# Tuning a nanobody against an eL8/eL30-family protein

The target is a Lotharella protein containing a ribosomal protein eL8/eL30/eS12/Gadd45 domain. The site of interest is a beta strand, two neighboring helices and their adjoining loops.

Target sequence, which may be one domain of the protein: MVSKSASLKMSSALKKKIIMSINENIHKKKTIIGKKNVLKKLCDKKIDTIIACNNIPVYLKIQLRLYSKLYGVKLIEFDGDNIELAIACNLGFRVTVISILR

Starting nanobody: QVQLVESGGGLVQAGGSLRLSCAASERISRYATIGWFRQAPGKEREFVAAIANFVDFTDYADSVKGRFTISRDNNKNTISLQMNSLKPEDTAVYYCAAARRILSPYSEKDFDHWGQGTQVTVSS

Here is the predicted structure of the unmutated complex.
């Protein structure tokens, strides 16, 4: 069955820009990778942006949206799964959550 | 939380230009997406233009592409919309809006904060 609208997907141009920005910050050593590591650092108020893949559990999606509001942290709901995110960032392991430090 | 206040609306003849401004009560860099929506009489509010702050990416509705330019001034904490080659169909209340998430497509339900709106009227 045809989906409601292709306009509900993240645009190619935006997605490419997000990937480029993540890779720049990895090069600058301004990233924290992994759900547990990111959640630990939220209390330290050192996180500017969280990027989450699209195949995280619903409870985590809700939790990240809440934390984005509570801590004033930007949230990118990346239009790709944990494998696609890892490949885009040249990581040798699956990645669910990446954060960019202030 | 953030208060958004639009200004710069008014009456202009078709083919003319207007510049809208949106002042924010807190740092706009805290928001992943800031942009403009508009609502014409009897129609639903529709996306016009946005900046994805994290990546400094601008995006436009097809109907305004090439005519409208969104810009940001982090020092003055403002977002502007330069509207050129205005048409009567651009007549609407224009709203500034902010979201903590990067969104594409830009659905109004995903924006957390809204201004009061400013009227733009384009006469033929």
């Amino acid at each position: 069955m045809v989906s409601k609208s292709a306009s509900l997907k993240m645009s190619s141009a935006l997605k490419k820009k997000i990937i480029m920005s993540i890779n720049e910050n990895i090069h600058k050593k301004k990233t924290i990778i992994g759900k547990k590591n990111v959640l630990k650092k939220l209390c330290d108020k050192k996180i500017d942006t969280i990027i989450a893949c699209n195949n995280i559990p619903v409870y985590l999606k809700i939790q990240l949206r809440l934390y984005s509001k509570l801590y004033g942290v930007k949230l990118i709901e990346f239009d790709g799964d944990n494998i696609e995110l890892a490949i885009a960032c040249n990581l040798g392991f699956r990645v669910t959550v990446i954060s960019i430090l202030r | 939380q953030v208060q958004l206040v639009e200004s710069g609306g008014g009456l202009v003849q078709a083919g003319g230009s207007l510049r809208l401004s949106c002042a924010a009560s807190e740092r706009i860099s805290r928001y992943a997406t800031i942009g403009w929506f508009r609502q014409a009489p009897g129609k639903e509010r529709e996306f016009v233009a946005a900046i994805a702050n994290f990546v400094d990416f601008t995006d436009y509705a097809d109907s305004v592409k090439g005519r409208f330019t969104i810009s940001r001034d982090n020092n003055k904490n403002t977002i502007s919309l330069q509207m050129n080659s205005l048409k009567p169909e651009d007549t609407a209340v224009y709203y500034c809006a902010a979201a903590r998430r990067i969104l594409s497509p830009y659905s109004e339900k995903d924006f957390d904060h809204w201004g009061q709106g400013t009227q733009v009227t384009v006469s033929s």

Residues are numbered sequentially along each chain, not by an antibody scheme. All structures and outcomes here are computed, and none has been tested experimentally. Each trial mutates the current lead, initially the starting nanobody, and is compared with it.

## The CDR1 and CDR2 contacts

Trial 1 changes alanine 32 to serine in CDR1 and valine 55 to isoleucine in CDR2. Predicted binding is reduced. In the current lead, Ala32 rests against the target's Lys74, and Val55 against its helical Lys17 and Ile18. Added polarity or bulk may fit poorly here, but the variant's placement is too uncertain to tell.

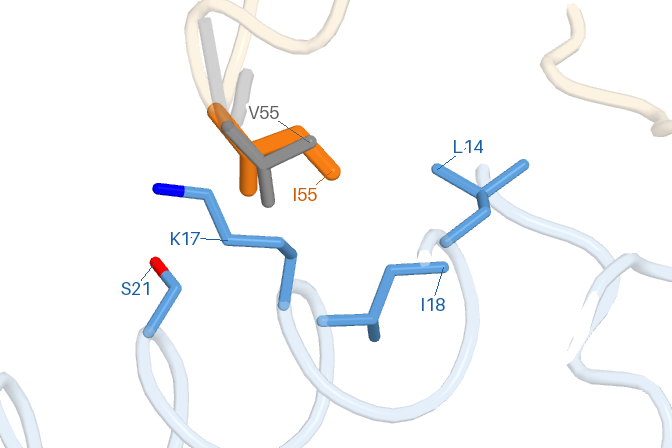
Valine 55 to isoleucine near the target's Lys17 and Ile18, with the old side chain gray, the new one orange and target residues blue. Here and below, any dashes link polar atoms that lie close in one sampled model; only those that persist from model to model count as bonds in the text.

Trial 2, tyrosine 31 to aspartate in CDR1 with phenylalanine 57 to glycine in CDR2, is predicted to diminish binding. Tyr31 only grazes the target's Lys74, whereas Phe57 covers its Ala13, Leu14 and Lys17. No reliable binding mode emerges, plausibly because glycine leaves that helix surface bare.

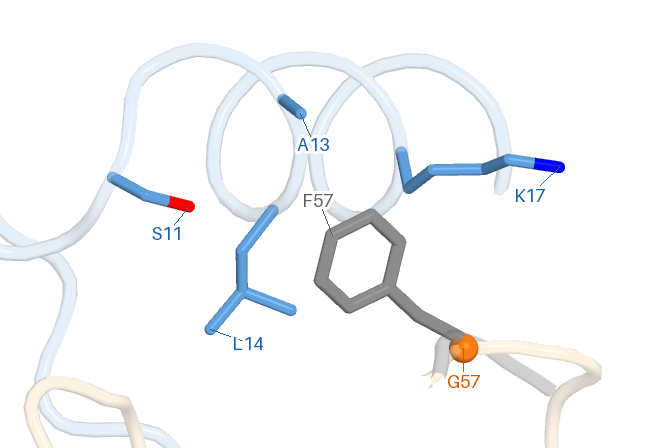
Phenylalanine 57 to glycine, overlaid on the earlier design's pose, near the target's Ala13, Leu14 and Lys17.

Trial 3 changes phenylalanine 54 to isoleucine in CDR2 and arginine 100 to threonine in CDR3. Predicted binding is essentially unchanged. Ile54 keeps the target's Thr49 and Ile76, but exchanges Ser21 and Ile100 for Lys74. Thr100 gives up the target's Lys69, hydrogen-bonds to Ser68 and retains the backbone bond to Leu75. Gains and losses may cancel, and the current lead stays.

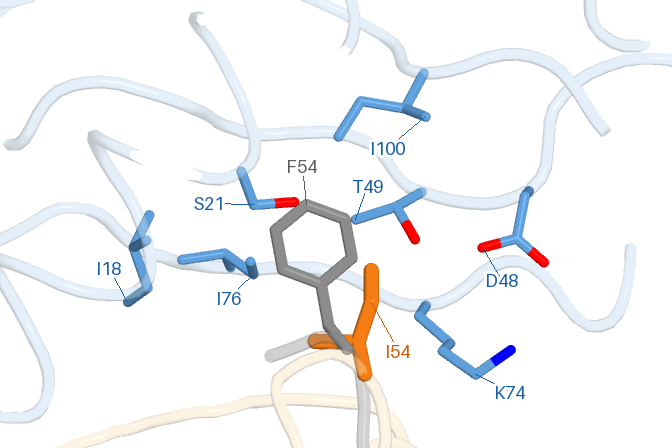
Phenylalanine 54 to isoleucine among the target's Ser21, Thr49, Lys74, Ile76 and Ile100.

Trial 4 pairs alanine 32 to valine with valine 55 to threonine, and is expected to reduce affinity. Valine adds bulk beside the target's Lys74, while threonine brings a hydroxyl toward its nonpolar Ile18. Either could be unwelcome, though the new contacts cannot be assigned.

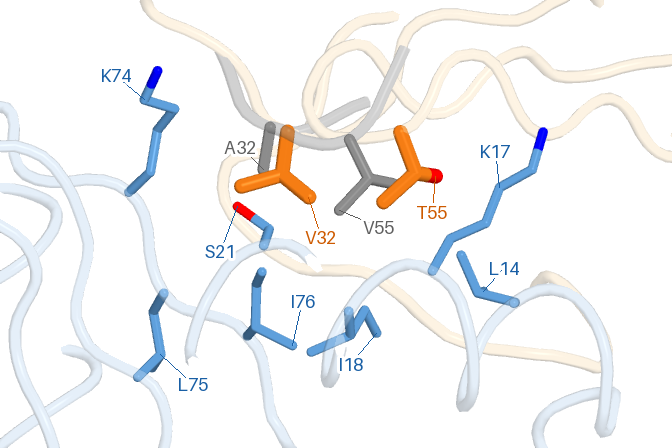
Valine 55 to threonine and alanine 32 to valine, with the target's Lys17, Ile18 and Lys74.

## CDR3 along the target's strand

Trial 5 changes isoleucine 102 to methionine and proline 105 to valine, both in CDR3. Predicted binding is improved. Met102 preserves the backbone bond to the target's Leu75 and contacts with Leu14 and Ile76, and also reaches Ile18. Val105 loses proline's contacts with the target's Ser7, Leu8 and Lys9. Elsewhere, Phe54 gains the target's Ile18, and Arg100 touches Gly72 and hydrogen-bonds to its backbone. Flexible methionine may fill the hydrophobic patch better, although its effect is not isolated. Both mutations carry forward.

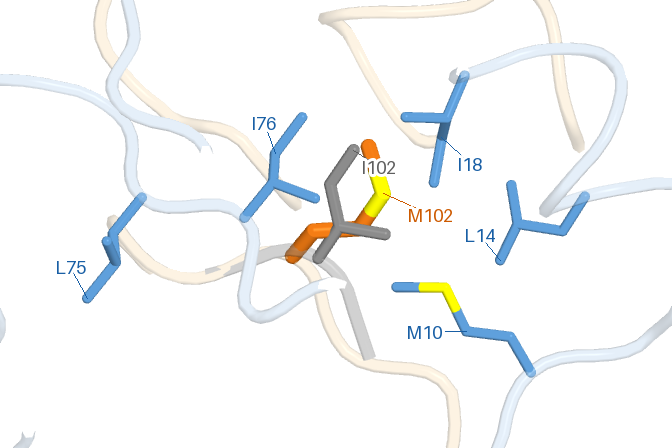
Isoleucine 102 to methionine beside the target's Leu14, Ile18 and Ile76.

Trial 6, valine 55 to leucine with arginine 101 to glycine in CDR3, is predicted to impair binding severely. Arg101 lies against the target's Leu75 and forms a salt bridge with Glu77, despite sitting near the like-charged Arg65. Glycine removes that side chain and may loosen the loop, while leucine may crowd the target's Lys17 and Ile18. The variant has no dependable placement.

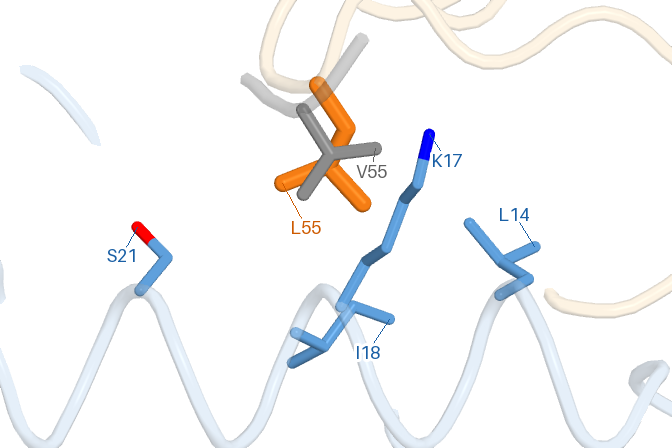
Valine 55 to leucine near the target's Lys17 and Ile18.

Trial 7 changes phenylalanine 57 to tyrosine and methionine 102 to phenylalanine. By the model, this variant is less likely to bind. Tyr57 stays against the target's Leu14 and Lys17 and adds a hydrogen bond to Ser11. Phe102 retains methionine's contacts and adds the target's Met10, and Val105 reaches Leu8, but Arg100 loses its bond to Gly72. These mostly richer contacts do not explain the decline.

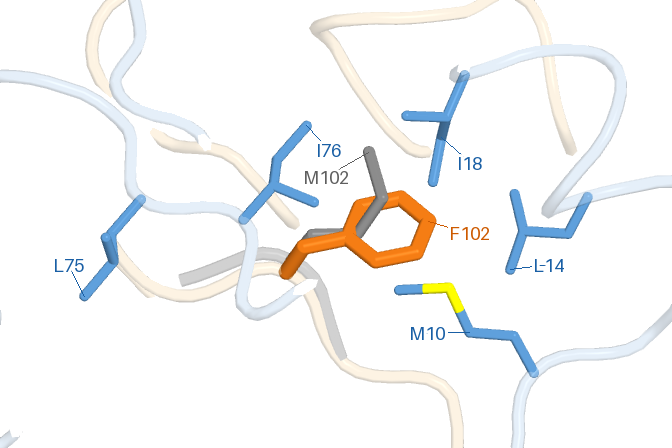
Methionine 102 to phenylalanine among the target's Met10, Leu14, Ile18 and Ile76.

Trial 8 combines tyrosine 31 to asparagine with arginine 101 to lysine. Predicted binding is greatly reduced, and the arrangement of the complex becomes uncertain. Lysine keeps a positive charge near the target's Arg65 but may not reproduce arginine's bridge to Glu77. Tyr31, despite its marginal contact with the target's Lys74, might help shape CDR1.

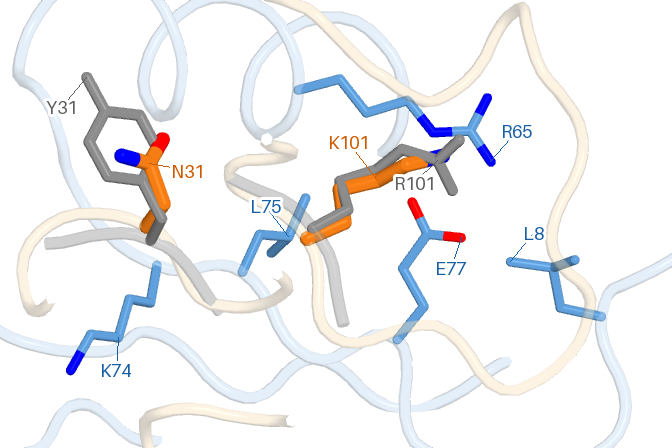
Arginine 101 to lysine and tyrosine 31 to asparagine, with the target's Arg65, Lys74 and Glu77.

## The helix face and the loop around the target's Gly72

Trial 9, alanine 32 to tryptophan with phenylalanine 57 to leucine, is expected to reduce affinity sharply. Tryptophan may be too large for alanine's place against the target's Lys74, and leucine removes the flat ring covering its Leu14 and Lys17. The model cannot settle on a binding mode.

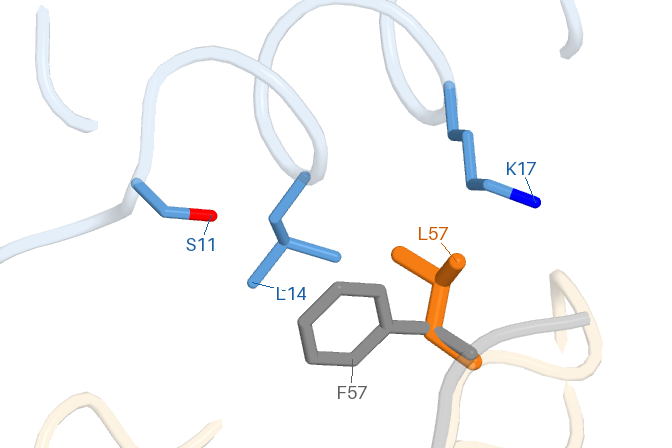
Phenylalanine 57 to leucine, superimposed on the earlier design's pose, beside the target's Leu14 and Lys17.

Trial 10 joins tyrosine 31 to arginine with phenylalanine 57 to leucine. The pair is predicted to diminish binding greatly, again without a trustworthy placement. Besides losing the CDR2 ring, the variant brings positive charge near the target's Lys74, where it could be repelled.

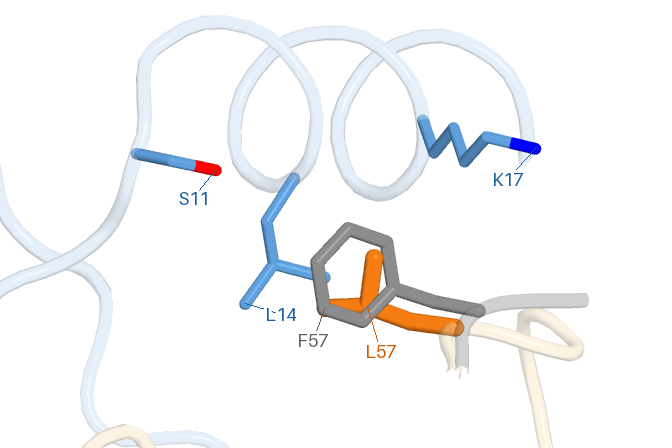
Phenylalanine 57 to leucine, laid onto the earlier design's pose, with the target's Ser11, Leu14 and Lys17.

Trial 11 changes serine 29 to threonine in CDR1 and arginine 100 to lysine. Predicted binding is reduced. In the current lead, Ser29 makes a backbone hydrogen bond with the target's Lys74, and Arg100 bonds to the backbones of its Gly72 and Leu75. Threonine's branch or lysine's different tip could disturb these, but the new geometry is unresolved.

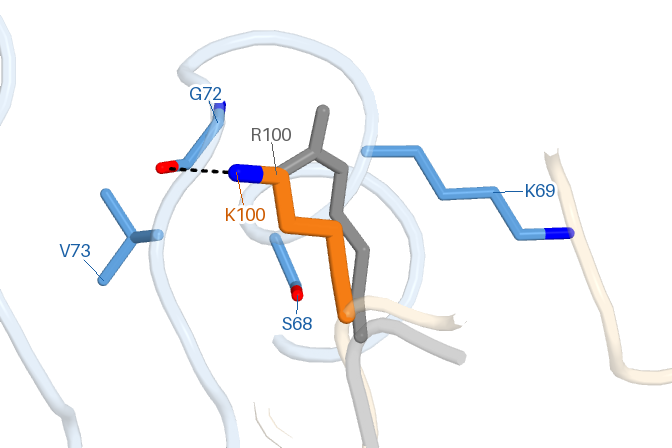
Arginine 100 to lysine near the target's Ser68, Lys69 and Gly72.

Trial 12, arginine 30 to tryptophan in CDR1 with phenylalanine 57 to leucine, is far less likely to bind, by the model. Arg30 only brushes the target's Tyr71, Gly72 and Lys74, and tryptophan's contacts cannot be established. Leu57 now recurs in large losses with different partners, suggesting, without proving, that the target's helix prefers an aromatic ring.

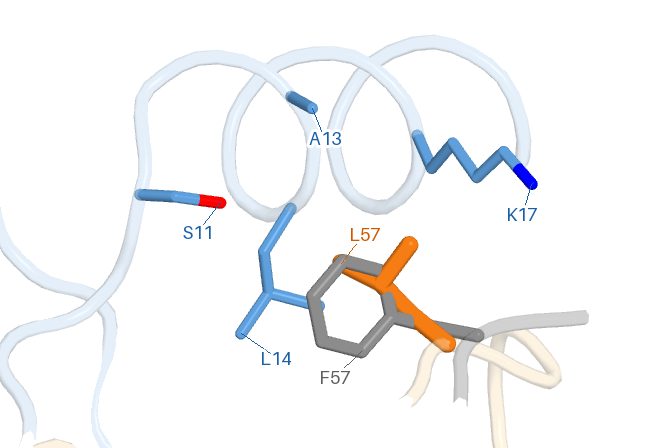
Phenylalanine 57 to leucine beside the target's Ala13, Leu14 and Lys17.

## The target's Arg65–Lys69 helix and its neighbors

Trial 13 changes phenylalanine 57 to tyrosine and arginine 101 to glutamate, and is predicted to boost binding. Tyr57 again hydrogen-bonds to the target's Ser11. Glu101 stays against the target's Leu75 and trades the Glu77 salt bridge for one with Arg65, while Arg100 loses its bond to Gly72. Turning repulsion from Arg65 into attraction plausibly helps. Because trial 7 also contains Tyr57, the comparison suggests that its partner mutation matters considerably. Both mutations enter the current lead.

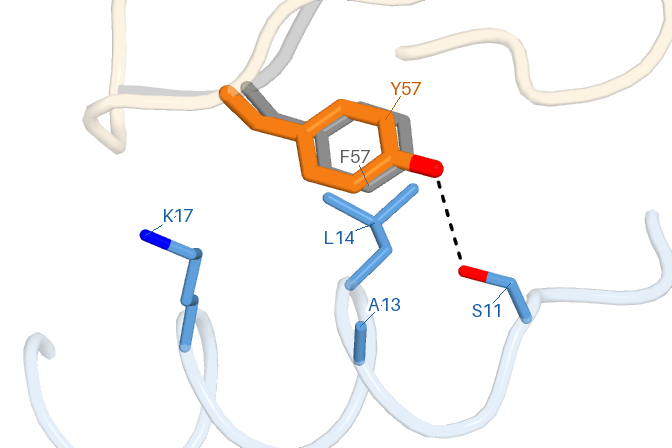
Phenylalanine 57 to tyrosine near the target's Ser11, Leu14 and Lys17.

Trial 14 changes isoleucine 34 to methionine in CDR1 and arginine 100 to tyrosine. This is expected to enhance affinity greatly. Tyr100 keeps the target's Ser68 and Gly72 and the Leu75 backbone bond, and adds Lys69. The binder's Asp112 now forms a salt bridge with that lysine, and Arg30 meets the target's Gly72. Glu101 loses its packing against the target's Arg65 and sits near the like-charged Glu77. A neutral ring probably suits this basic surface better than arginine. Residue 34 has no lasting target contact before or after, but could contribute indirectly. Both mutations are kept.

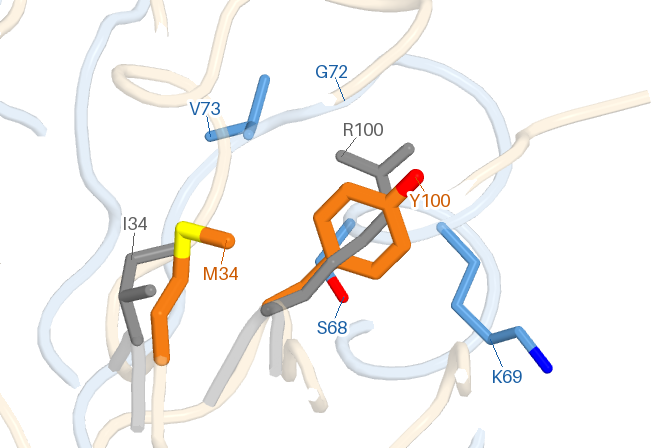
Arginine 100 to tyrosine and isoleucine 34 to methionine, with the target's Ser68, Lys69 and Gly72.

Trial 15, valine 55 to alanine with tyrosine 100 to leucine, is predicted to impair binding strongly. Ala55 loses the target's Ile18 and scarcely reaches Lys17. Leu100 keeps the backbone bond but leaves the target's Ser68 and Lys69, lying against Gly72, Val73 and Lys74 instead. The nanobody shifts, separating Arg30 from the target's Gly72 and Phe54 from its Ile22 and Thr49. The smaller side chains seem unable to hold the earlier orientation.

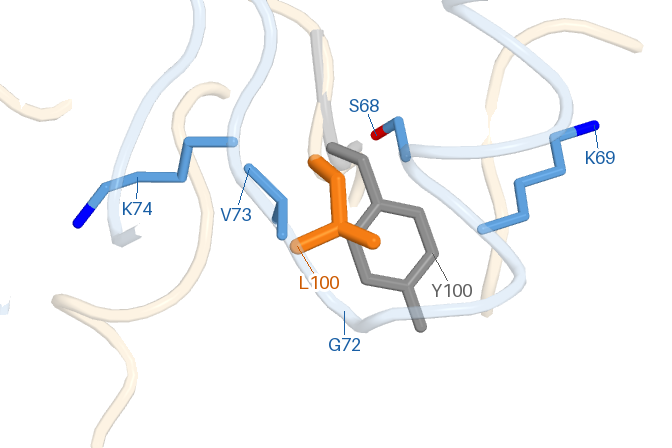
Tyrosine 100 to leucine near the target's Ser68, Lys69, Gly72, Val73 and Lys74.

Trial 16 changes phenylalanine 54 to tyrosine and tyrosine 100 to phenylalanine. Predicted binding is much reduced. Tyr54 hydrogen-bonds to the target's Ser21 and gains Lys74, but loses Ile18 and Ile22. Phe100 makes the same contacts as tyrosine. A hydroxyl may push ring 54 away from its hydrophobic partners, though a cost from removing the hydroxyl at 100 cannot be excluded.

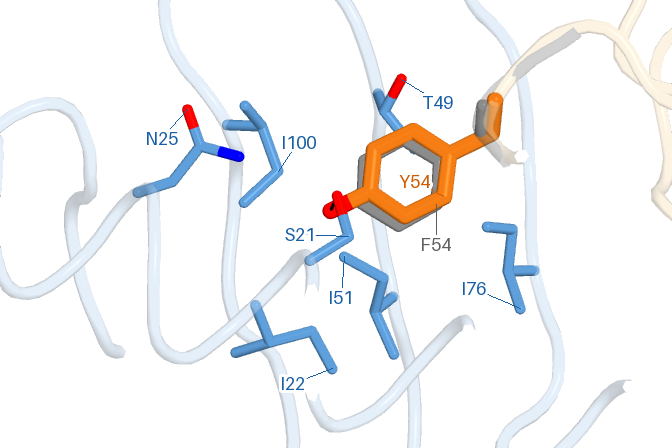
Phenylalanine 54 to tyrosine among the target's Ser21, Ile22, Thr49 and Ile76.

## The whole interface

The best design is that of trial 14, which also carries the mutations of trials 5 and 13. Its interface is confidently modelled, and its predicted binding is greatly improved over the start.

Final nanobody: QVQLVESGGGLVQAGGSLRLSCAASERISRYATMGWFRQAPGKEREFVAAIANFVDYTDYADSVKGRFTISRDNNKNTISLQMNSLKPEDTAVYYCAAAYEMLSVYSEKDFDHWGQGTQVTVSS

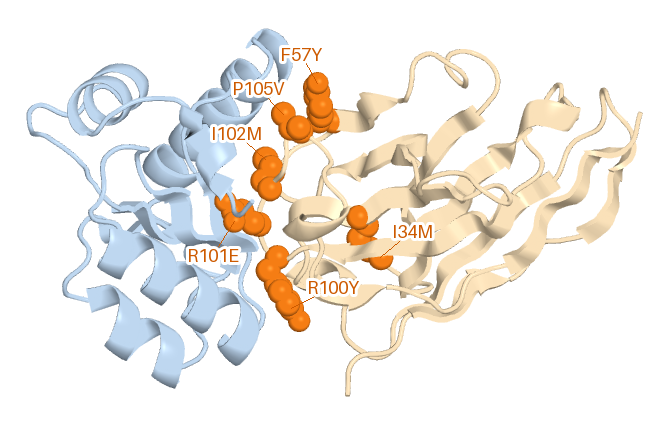
The final complex, with the target pale blue, the binder pale orange and side chains that differ from the start as orange spheres.

The predictions favor a CDR3 whose residues 100 and 102 pair through their backbones with the target's Leu75. Around this anchor they favor tyrosine at 100 against the target's Ser68, Lys69 and Gly72, acidic residues at 101 and 112 facing its Arg65 and Lys69, and flexible, nonpolar methionine at 102 against its Ile18 and Ile76.

In CDR2, they favor nonpolar phenylalanine at 54 between the target's helix and strands, valine at 55 against its Lys17 and Ile18, and an aromatic ring at 57 over its Leu14 and Lys17. In CDR1, they favor keeping residues 29 to 32, including small alanine against the target's Lys74.

Since mutations come in pairs, individual preferences remain inferences. On that basis, the predictions argue against removing the ring at 57, resizing Val55, enlarging Ala32 or Met102, adding a hydroxyl at 54, and placing lysine at 100 or 101.